The starting design is a 113-residue nanobody modeled against a killer suppression protein from the Terrabacteria group of bacteria. Structures and outcomes alike are computed, so every effect on binding described here is a prediction, not a measurement.

Target sequence: MELTFATARLQRLFESQRELCRIHGGRCAKKLMTRLADLVAAPTLDEFRRLPGRCHELDGNRRGQLALDVEGGRRLIFSPNGSNIRRADGGLDWALVESVCVLEVVDYHD

Starting nanobody: QVQLVESGGGLVQPGRSLRLSCAASGYTGNFIVMAWYRQAPGKQRELVASILFNYFTNYADSVKGRFTISRDNGKNTVYLQMNSLKPEDTAVYYCNVLGGNYWGQGTQVTVSS

Folding the sequences together gives this model.
Amino acid sequence: MELTFATARLQRLFESQRELCRIHGGRCAKKLMTRLADLVAAPTLDEFRRLPGRCHELDGNRRGQLALDVEGGRRLIFSPNGSNIRRADGGLDWALVESVCVLEVVDYHD
Amino acid sequence: QVQLVESGGGLVQPGRSLRLSCAASGYTGNFIVMAWYRQAPGKQRELVASILFNYFTNYADSVKGRFTISRDNGKNTVYLQMNSLKPEDTAVYYCNVLGGNYWGQGTQVTVSS
Repeated sequence: MELTFATARLQRLFESQRELCRIHGGRCAKKLMTRLADLVAAPTLDEFRRLPGRCHELDGNRRGQLALDVEGGRRLIFSPNGSNIRRADGGLDWALVESVCVLEVVDYHD
Repeated sequence: QVQLVESGGGLVQPGRSLRLSCAASGYTGNFIVMAWYRQAPGKQRELVASILFNYFTNYADSVKGRFTISRDNGKNTVYLQMNSLKPEDTAVYYCNVLGGNYWGQGTQVTVSS
């Protein structure tokens, strides 16, 4: 599916293998890129759900965002792009999500 | 409007090599992802290889160790080096960008003795 980034700064970080490794370490940087590659390869978010990383929807202040486990307590936070991706009850229909936006990498202090 | 032009396909004997190229135009930035797909007659289109930016690559199991995806640094041109070609690699090869939103017309690769 399509992959976008929320900010130019975040995109530039991922564009630089050196900087991504410097900030997150080599293992985490490789896992981050593996997660992005899995998102690209999956036709919809529903197919992606079956892959490792415990992809799930967030609530509270992050309602409408999703989390994906990466490495060492770090998570990739992203949101679905597009319109008409909701069920009649207002819930997200994962099978209709064909584009996602990377929002941030969250760190739990490792 | 984005345009994709594939080239480098042809008829080759098993065990030979081909190099596919795809030039993307009509986009003012770099694509985050560029990929090669293939479709054999009567089969679904399948991912062959992808490259995120210019450094992070992924391959289908059937082509690992034989095919190499690459792109020019800062350019919207992607390549597929196909070594040790097999009859099973016979297909139309498609260039793709932005995770499937833009497609080329395809280039035929035929591996036959």

Residues are numbered sequentially along each chain, not by an antibody scheme. The binder sits across the target's helices and its N-terminal strand, mainly through CDR2. Binder Leu52, Phe53, Tyr55 and Phe56 surround target Met33, with Leu52 also reaching target Leu36 and Ala37, and Phe53 reaching target Phe5, Phe14 and Glu15. In CDR1, Ile32 rests against target Leu3, Phe5 and Gln11, and Val33 against target Val40. CDR3 contributes a hydrogen bond from Asn101 to target Glu2.

Each trial makes its replacements in the parent sequence, the best design so far, and is compared with it.

## Trial 1: Y55W, N58R

With Y55W and N58R in CDR2, predicted affinity rises. Trp55 preserves the tyrosine's hydrogen bond to the backbone of target Phe14, and its larger ring trades contact with target Glu15 for hydrophobic Leu20. Asn58 only grazed target Ala37, whereas the longer, positive Arg58 lies against it and forms a salt bridge with target Asp38. Either change could account for the gain, and both enter the parent sequence.

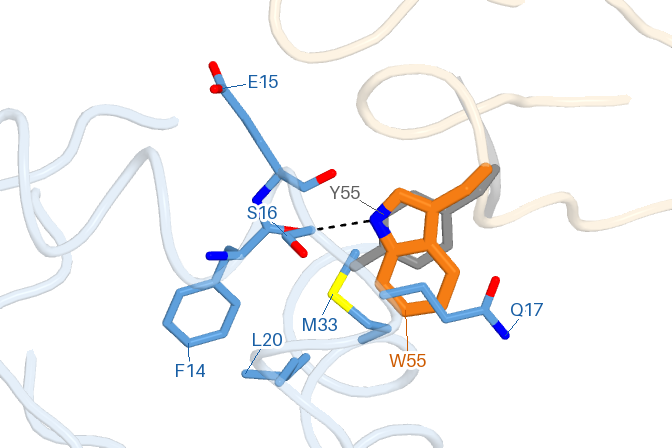
Y55W near target Phe14, Gln17, Leu20 and Met33, with the old side chain gray, the new one orange and target residues blue. These views use one predicted model apiece and draw its polar contacts as dashes; the text goes by what most predictions agree on, which may be fewer bonds.

## Trial 2: L52G, N54Y

The pair L52G and N54Y is predicted to be strongly deleterious. Glycine gives up the leucine's contacts with target Met33, Leu36 and Ala37. Tyr54 finds target Lys30 and Met33, where asparagine merely brushed Glu15, but the binder now sits differently. Removing a central hydrophobic side chain may be what unseats it. The parent sequence stays.

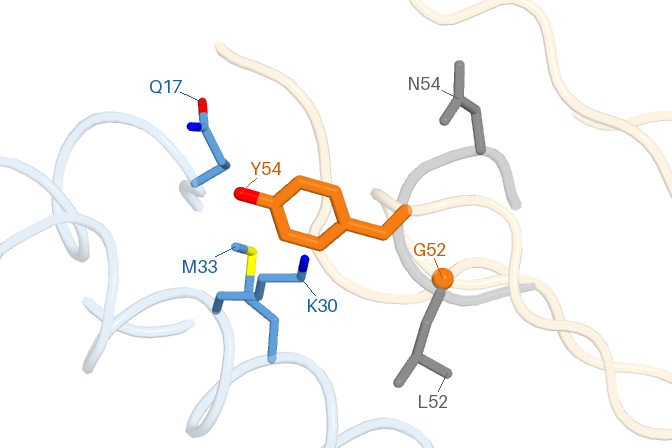
L52G and N54Y near target Gln17, Lys30 and Met33, with the old binder laid onto the new pose.

## Trial 3: F56D, L98R

Computed binding goes down sharply with F56D and L98R. Both form salt bridges, Asp56 with target Lys30 and Arg98 with target Glu2. However, the ring that covered target Met33 and Thr34 is gone, and binder Arg58 leaves target Asp38 for Thr34. Exposed charge pairs probably repay little of the lost packing. Neither replacement is kept.

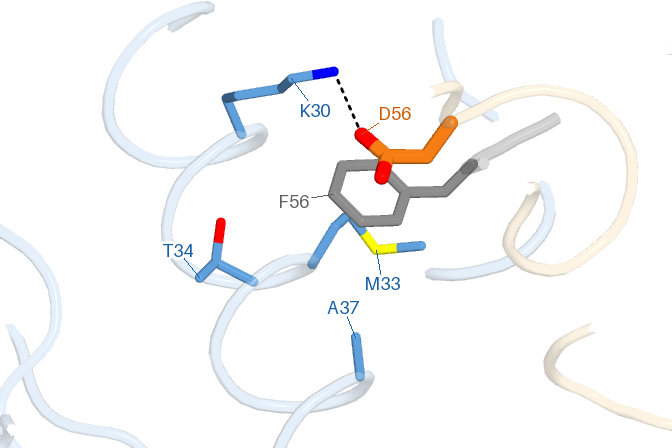
F56D beside target Lys30, Met33, Thr34 and Ala37.

## Trial 4: V33L, L98N

Together, V33L and L98N are predicted to stabilize the complex. The longer Leu33 in CDR1 covers target Ala41 as well as Val40. In CDR3, Leu98 hardly met the target's N-terminus, but Asn98 makes a main-chain hydrogen bond with the backbone of target Met1 and leans on Val40. Binder Phe56 also gains target Lys30, while a few contacts elsewhere lapse. A better fit around Val40 is a plausible cause, and both replacements carry forward.

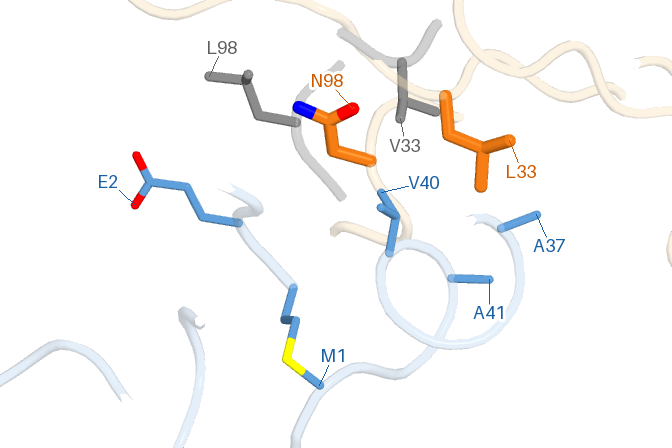
L98N and V33L with target Met1, Glu2, Val40 and Ala41.

## Trial 5: L52Y, F56H

Combining L52Y and F56H makes predicted affinity fall steeply. The modeled binder has no reliable placement, so its new contacts cannot be read. Tyrosine may crowd the leucine's site, and histidine is a smaller, more polar cover for target Met33 than phenylalanine. The parent sequence is unchanged.

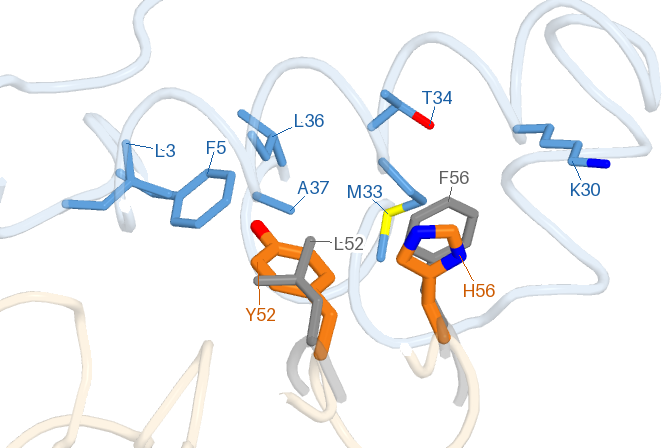
L52Y and F56H with target Lys30, Met33, Leu36 and Ala37.

## Trial 6: N30L, G99I

The design carrying N30L and G99I is predicted to bind more weakly. Binder Asn30 lightly touched target Gln11, and Gly99 skimmed target Val40 and Ala41. Neither new side chain holds a contact, and binder Leu33 loses target Ala41. The added hydrophobic bulk seems to find nothing to cover, and both replacements are dropped.

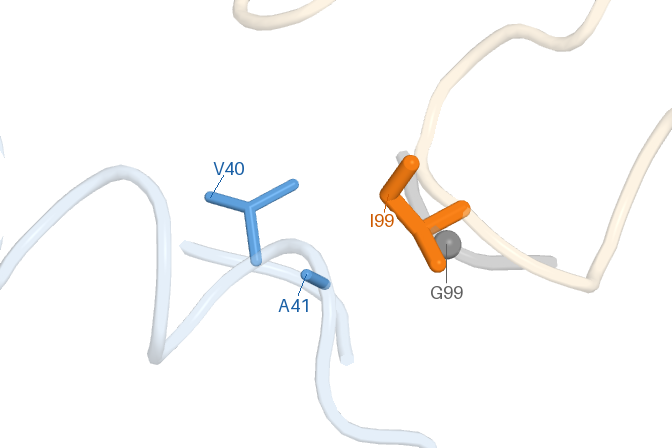
G99I near target Val40 and Ala41.

## Trial 7: R58Y, G99I

Pairing R58Y with G99I is predicted to destabilize the complex severely. The salt bridge to target Asp38 disappears, and neither Tyr58 nor Ile99 engages the target consistently. G99I also appeared in the milder loss of trial 6, which suggests that removing the arginine is costly, though neither trial isolates it. The parent sequence stands.

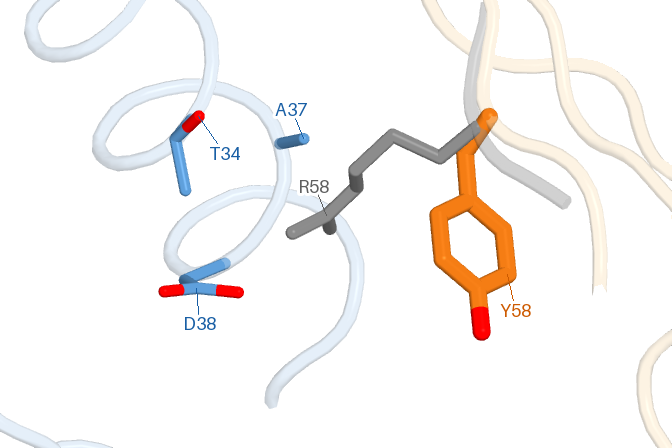
R58Y near target Thr34, Ala37 and Asp38.

## Trial 8: F56P, N98S

After F56P and N98S, computed binding goes down a long way. The model leaves the binder's position uncertain. Proline removes the ring lying over target Lys30, Met33 and Thr34 and may distort CDR2, while serine may not support the parent's contacts with target Met1 and Val40. Neither is retained.

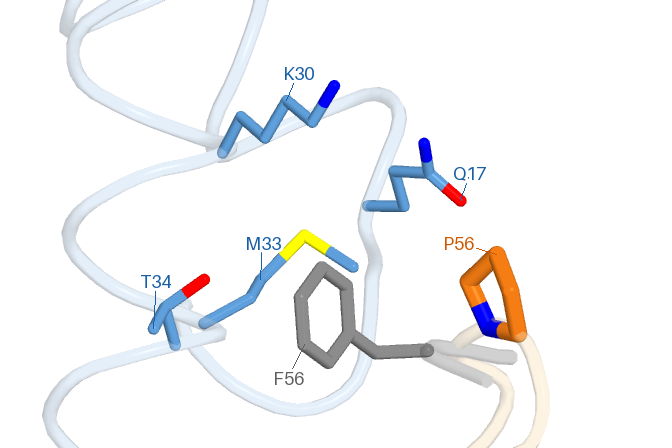
F56P with target Gln17, Lys30, Met33 and Thr34.

## Trial 9: L52W, F53E, G99Y

The set L52W, F53E and G99Y is predicted to be highly deleterious. The binder adopts another pose, with Trp52 against target Gln17, Leu20 and Met33, and Tyr99 against target Phe14, Met33 and Leu36. Glu53 scarcely reaches the target, where phenylalanine met its aromatic Phe5 and Phe14. Extra bulk and a charge probably spoil the original hydrophobic fit. All three are discarded.

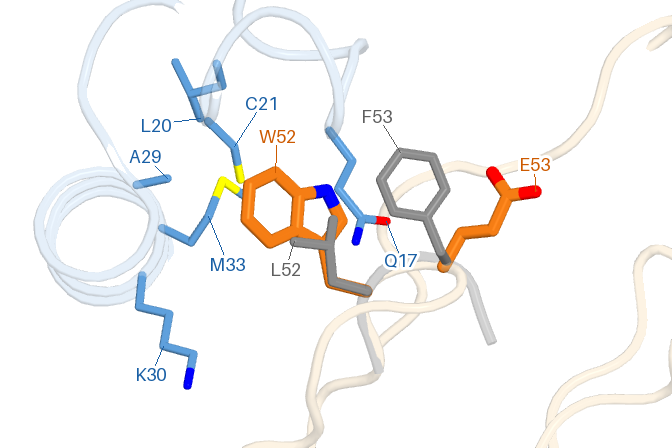
L52W and F53E near target Gln17, Leu20, Lys30 and Met33, with the old binder laid onto the new pose.

## Trial 10: R58N, N98G

Predicted affinity falls with R58N and N98G. Returning to asparagine forfeits the salt bridge with target Asp38, and Gly98 holds neither target Met1 nor Val40. The bond to Met1 used only backbone atoms, so its loss hints that the Asn98 side chain helps position the loop. The parent sequence keeps Arg58 and Asn98.

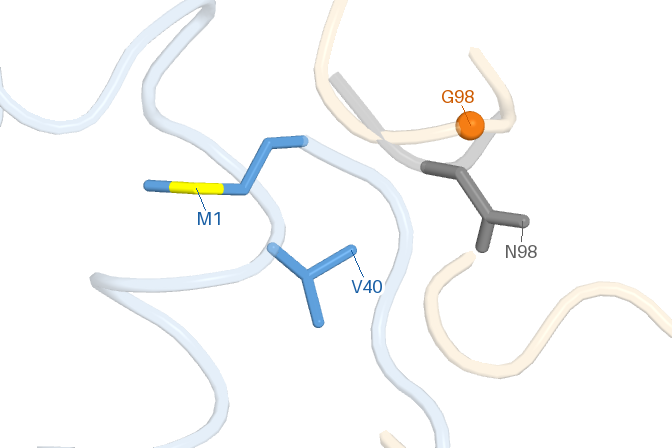
N98G beside target Met1 and Val40.

## Trial 11: T28S, I32L

In CDR1, T28S and I32L are predicted to be neutral. Position 28 stays clear of the target, and Leu32 rests against target Leu3 just as isoleucine did. These conservative replacements leave the contacts alike, and the parent sequence remains as it was.

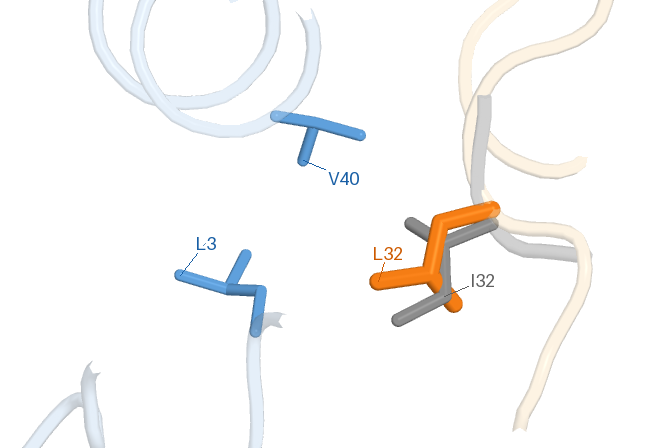
I32L with target Leu3 and Val40.

## Trial 12: L33I, R58K

With L33I and R58K, the nanobody is predicted to bind much more weakly. Ile33, branched near the backbone like the original valine, reaches target Val40 but not Ala41, and binder Asn98 loses Val40. Yet Lys58 maintains the salt bridge with target Asp38, and binder Ile32 and Phe53 each regain a contact. The contacts do not explain so large a loss. Both replacements are set aside.

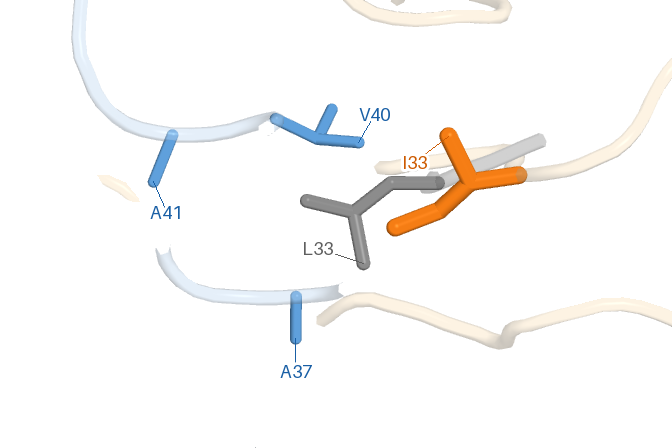
L33I near target Ala37, Val40 and Ala41.

## Trial 13: F56S, N98D

F56S and N98D send computed binding down substantially. Small, polar Ser56 retains only target Met33, losing Lys30 and Thr34. Asp98 lacks the backbone bond to target Met1 and just grazes Val40, perhaps because its charge is unwelcome near target Glu2. Binder Ile32 also leaves target Leu3. The parent sequence holds.

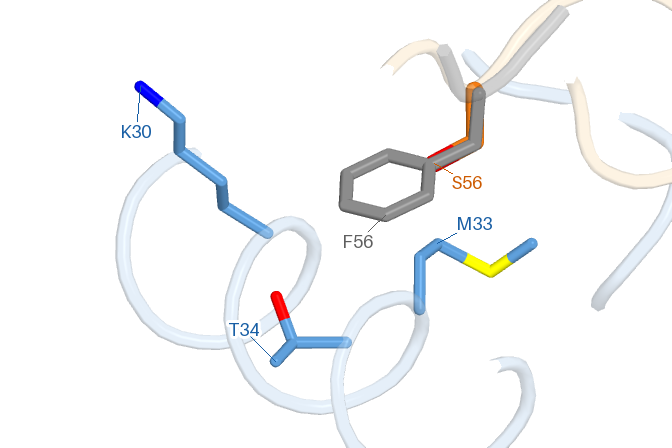
F56S beside target Lys30, Met33 and Thr34.

## Trial 14: L33Q, R58M

Introducing L33Q and R58M is predicted to destabilize the complex. Polar Gln33 meets target Val40 but misses Ala41, and binder Asn98 again loses Val40. Methionine is long but uncharged, so it cannot form the salt bridge with target Asp38 and only skims Thr34 and Ala37. Neither replacement carries forward.

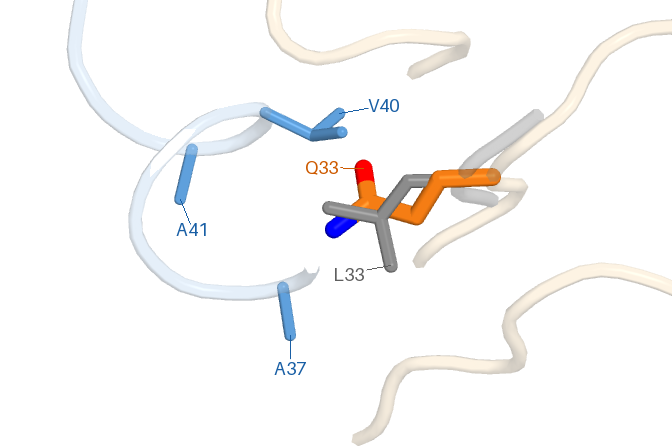
L33Q with target Ala37, Val40 and Ala41.

## Trial 15: I32E, L52E

Predicted affinity falls sharply under I32E and L52E. Binder Glu32 abandons target Leu3. Glu52 stays against target Met33 and Ala37, even hydrogen bonding to the latter's backbone, but loses Leu36, and binder Leu33 slips off target Ala41. Stripping water from a carboxylate on this hydrophobic patch probably costs more than one hydrogen bond returns. The parent sequence stays.

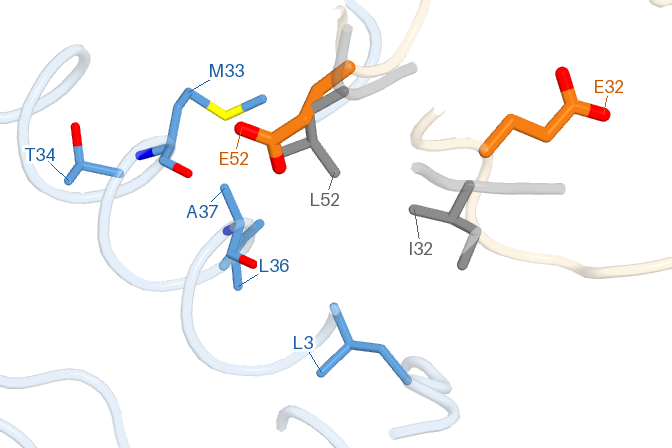
L52E and I32E with target Leu3, Met33, Leu36 and Ala37.

## Trial 16: N30R, F31I, I32S

The CDR1 replacements N30R, F31I and I32S are predicted to be beneficial. Arg30 gains a backbone hydrogen bond to target Glu2, while position 31 remains out of contact. Ser32 only brushes target Leu3, but binder Phe53 now reaches that residue, and Trp55 picks up target Glu15. The smaller serine may let CDR2 settle closer, although the three effects cannot be separated. All three join the parent sequence.

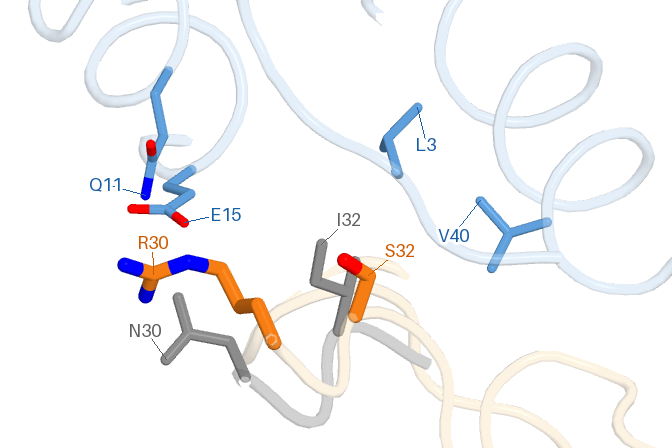
N30R and I32S near target Leu3, Gln11, Glu15 and Val40.

## Trial 17: L52Y, F56V

The variant with L52Y and F56V is predicted to bind far more weakly. Tyr52 touches the same target residues as leucine, but Val56 keeps only target Met33, giving up Lys30, Thr34 and Ala37. Binder Phe53 loses target Leu3, Phe5 and Phe14, which new contacts from binder Arg30 and Trp55 apparently cannot offset. Neither replacement is adopted.

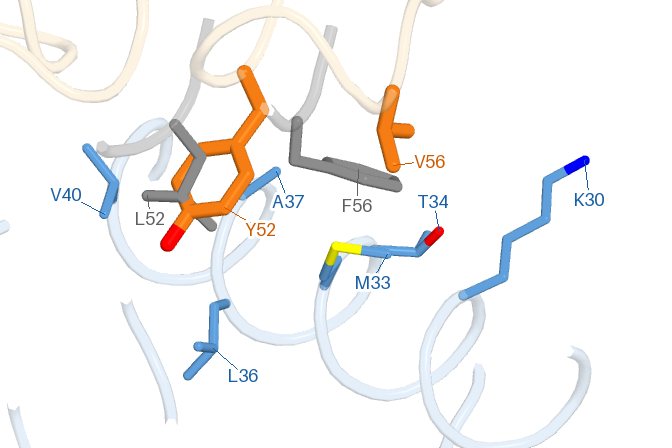
L52Y and F56V with target Lys30, Met33, Thr34, Leu36 and Ala37.

## The final design

The best design comes from trial 16 and carries N30R, F31I, I32S, V33L, Y55W, N58R and L98N. Its predicted affinity is far above that of the start, and its interface is modeled with confidence.

Final nanobody: QVQLVESGGGLVQPGRSLRLSCAASGYTGRISLMAWYRQAPGKQRELVASILFNWFTRYADSVKGRFTISRDNGKNTVYLQMNSLKPEDTAVYYCNVNGGNYWGQGTQVTVSS

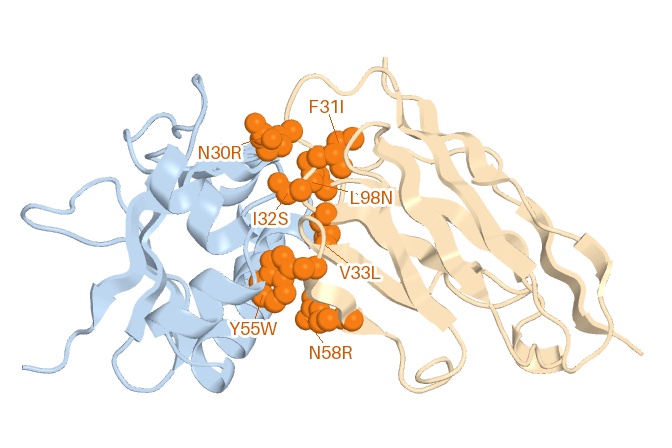
The whole final complex, with the target pale blue, the binder pale orange and side chains that differ from the start as orange spheres.

## What this target wants

The predictions favor a hydrophobic CDR2 wrapped around target Met33. That means a medium aliphatic leucine at binder position 52 for target Leu36 and Ala37, phenylalanine at 53 for target Leu3, Phe5 and Phe14, tryptophan at 55 to reach target Leu20 and bond to the Phe14 backbone, and phenylalanine at 56 along the helix from target Lys30 to Ala37.

Around this core, they favor binder Leu33 over target Val40 and Ala41, Arg58 paired with target Asp38, and Asn98 and Arg30 making backbone hydrogen bonds at the target's N-terminus. Binder position 32 is more forgiving, accommodating leucine or serine.

The predictions disfavor shrinking or enlarging binder Leu52, losing the phenylalanine at 56, putting acidic residues in the hydrophobic core and adding bulk at 99. Since replacements always came in groups, these preferences are inferences, best supported where the same pattern recurs.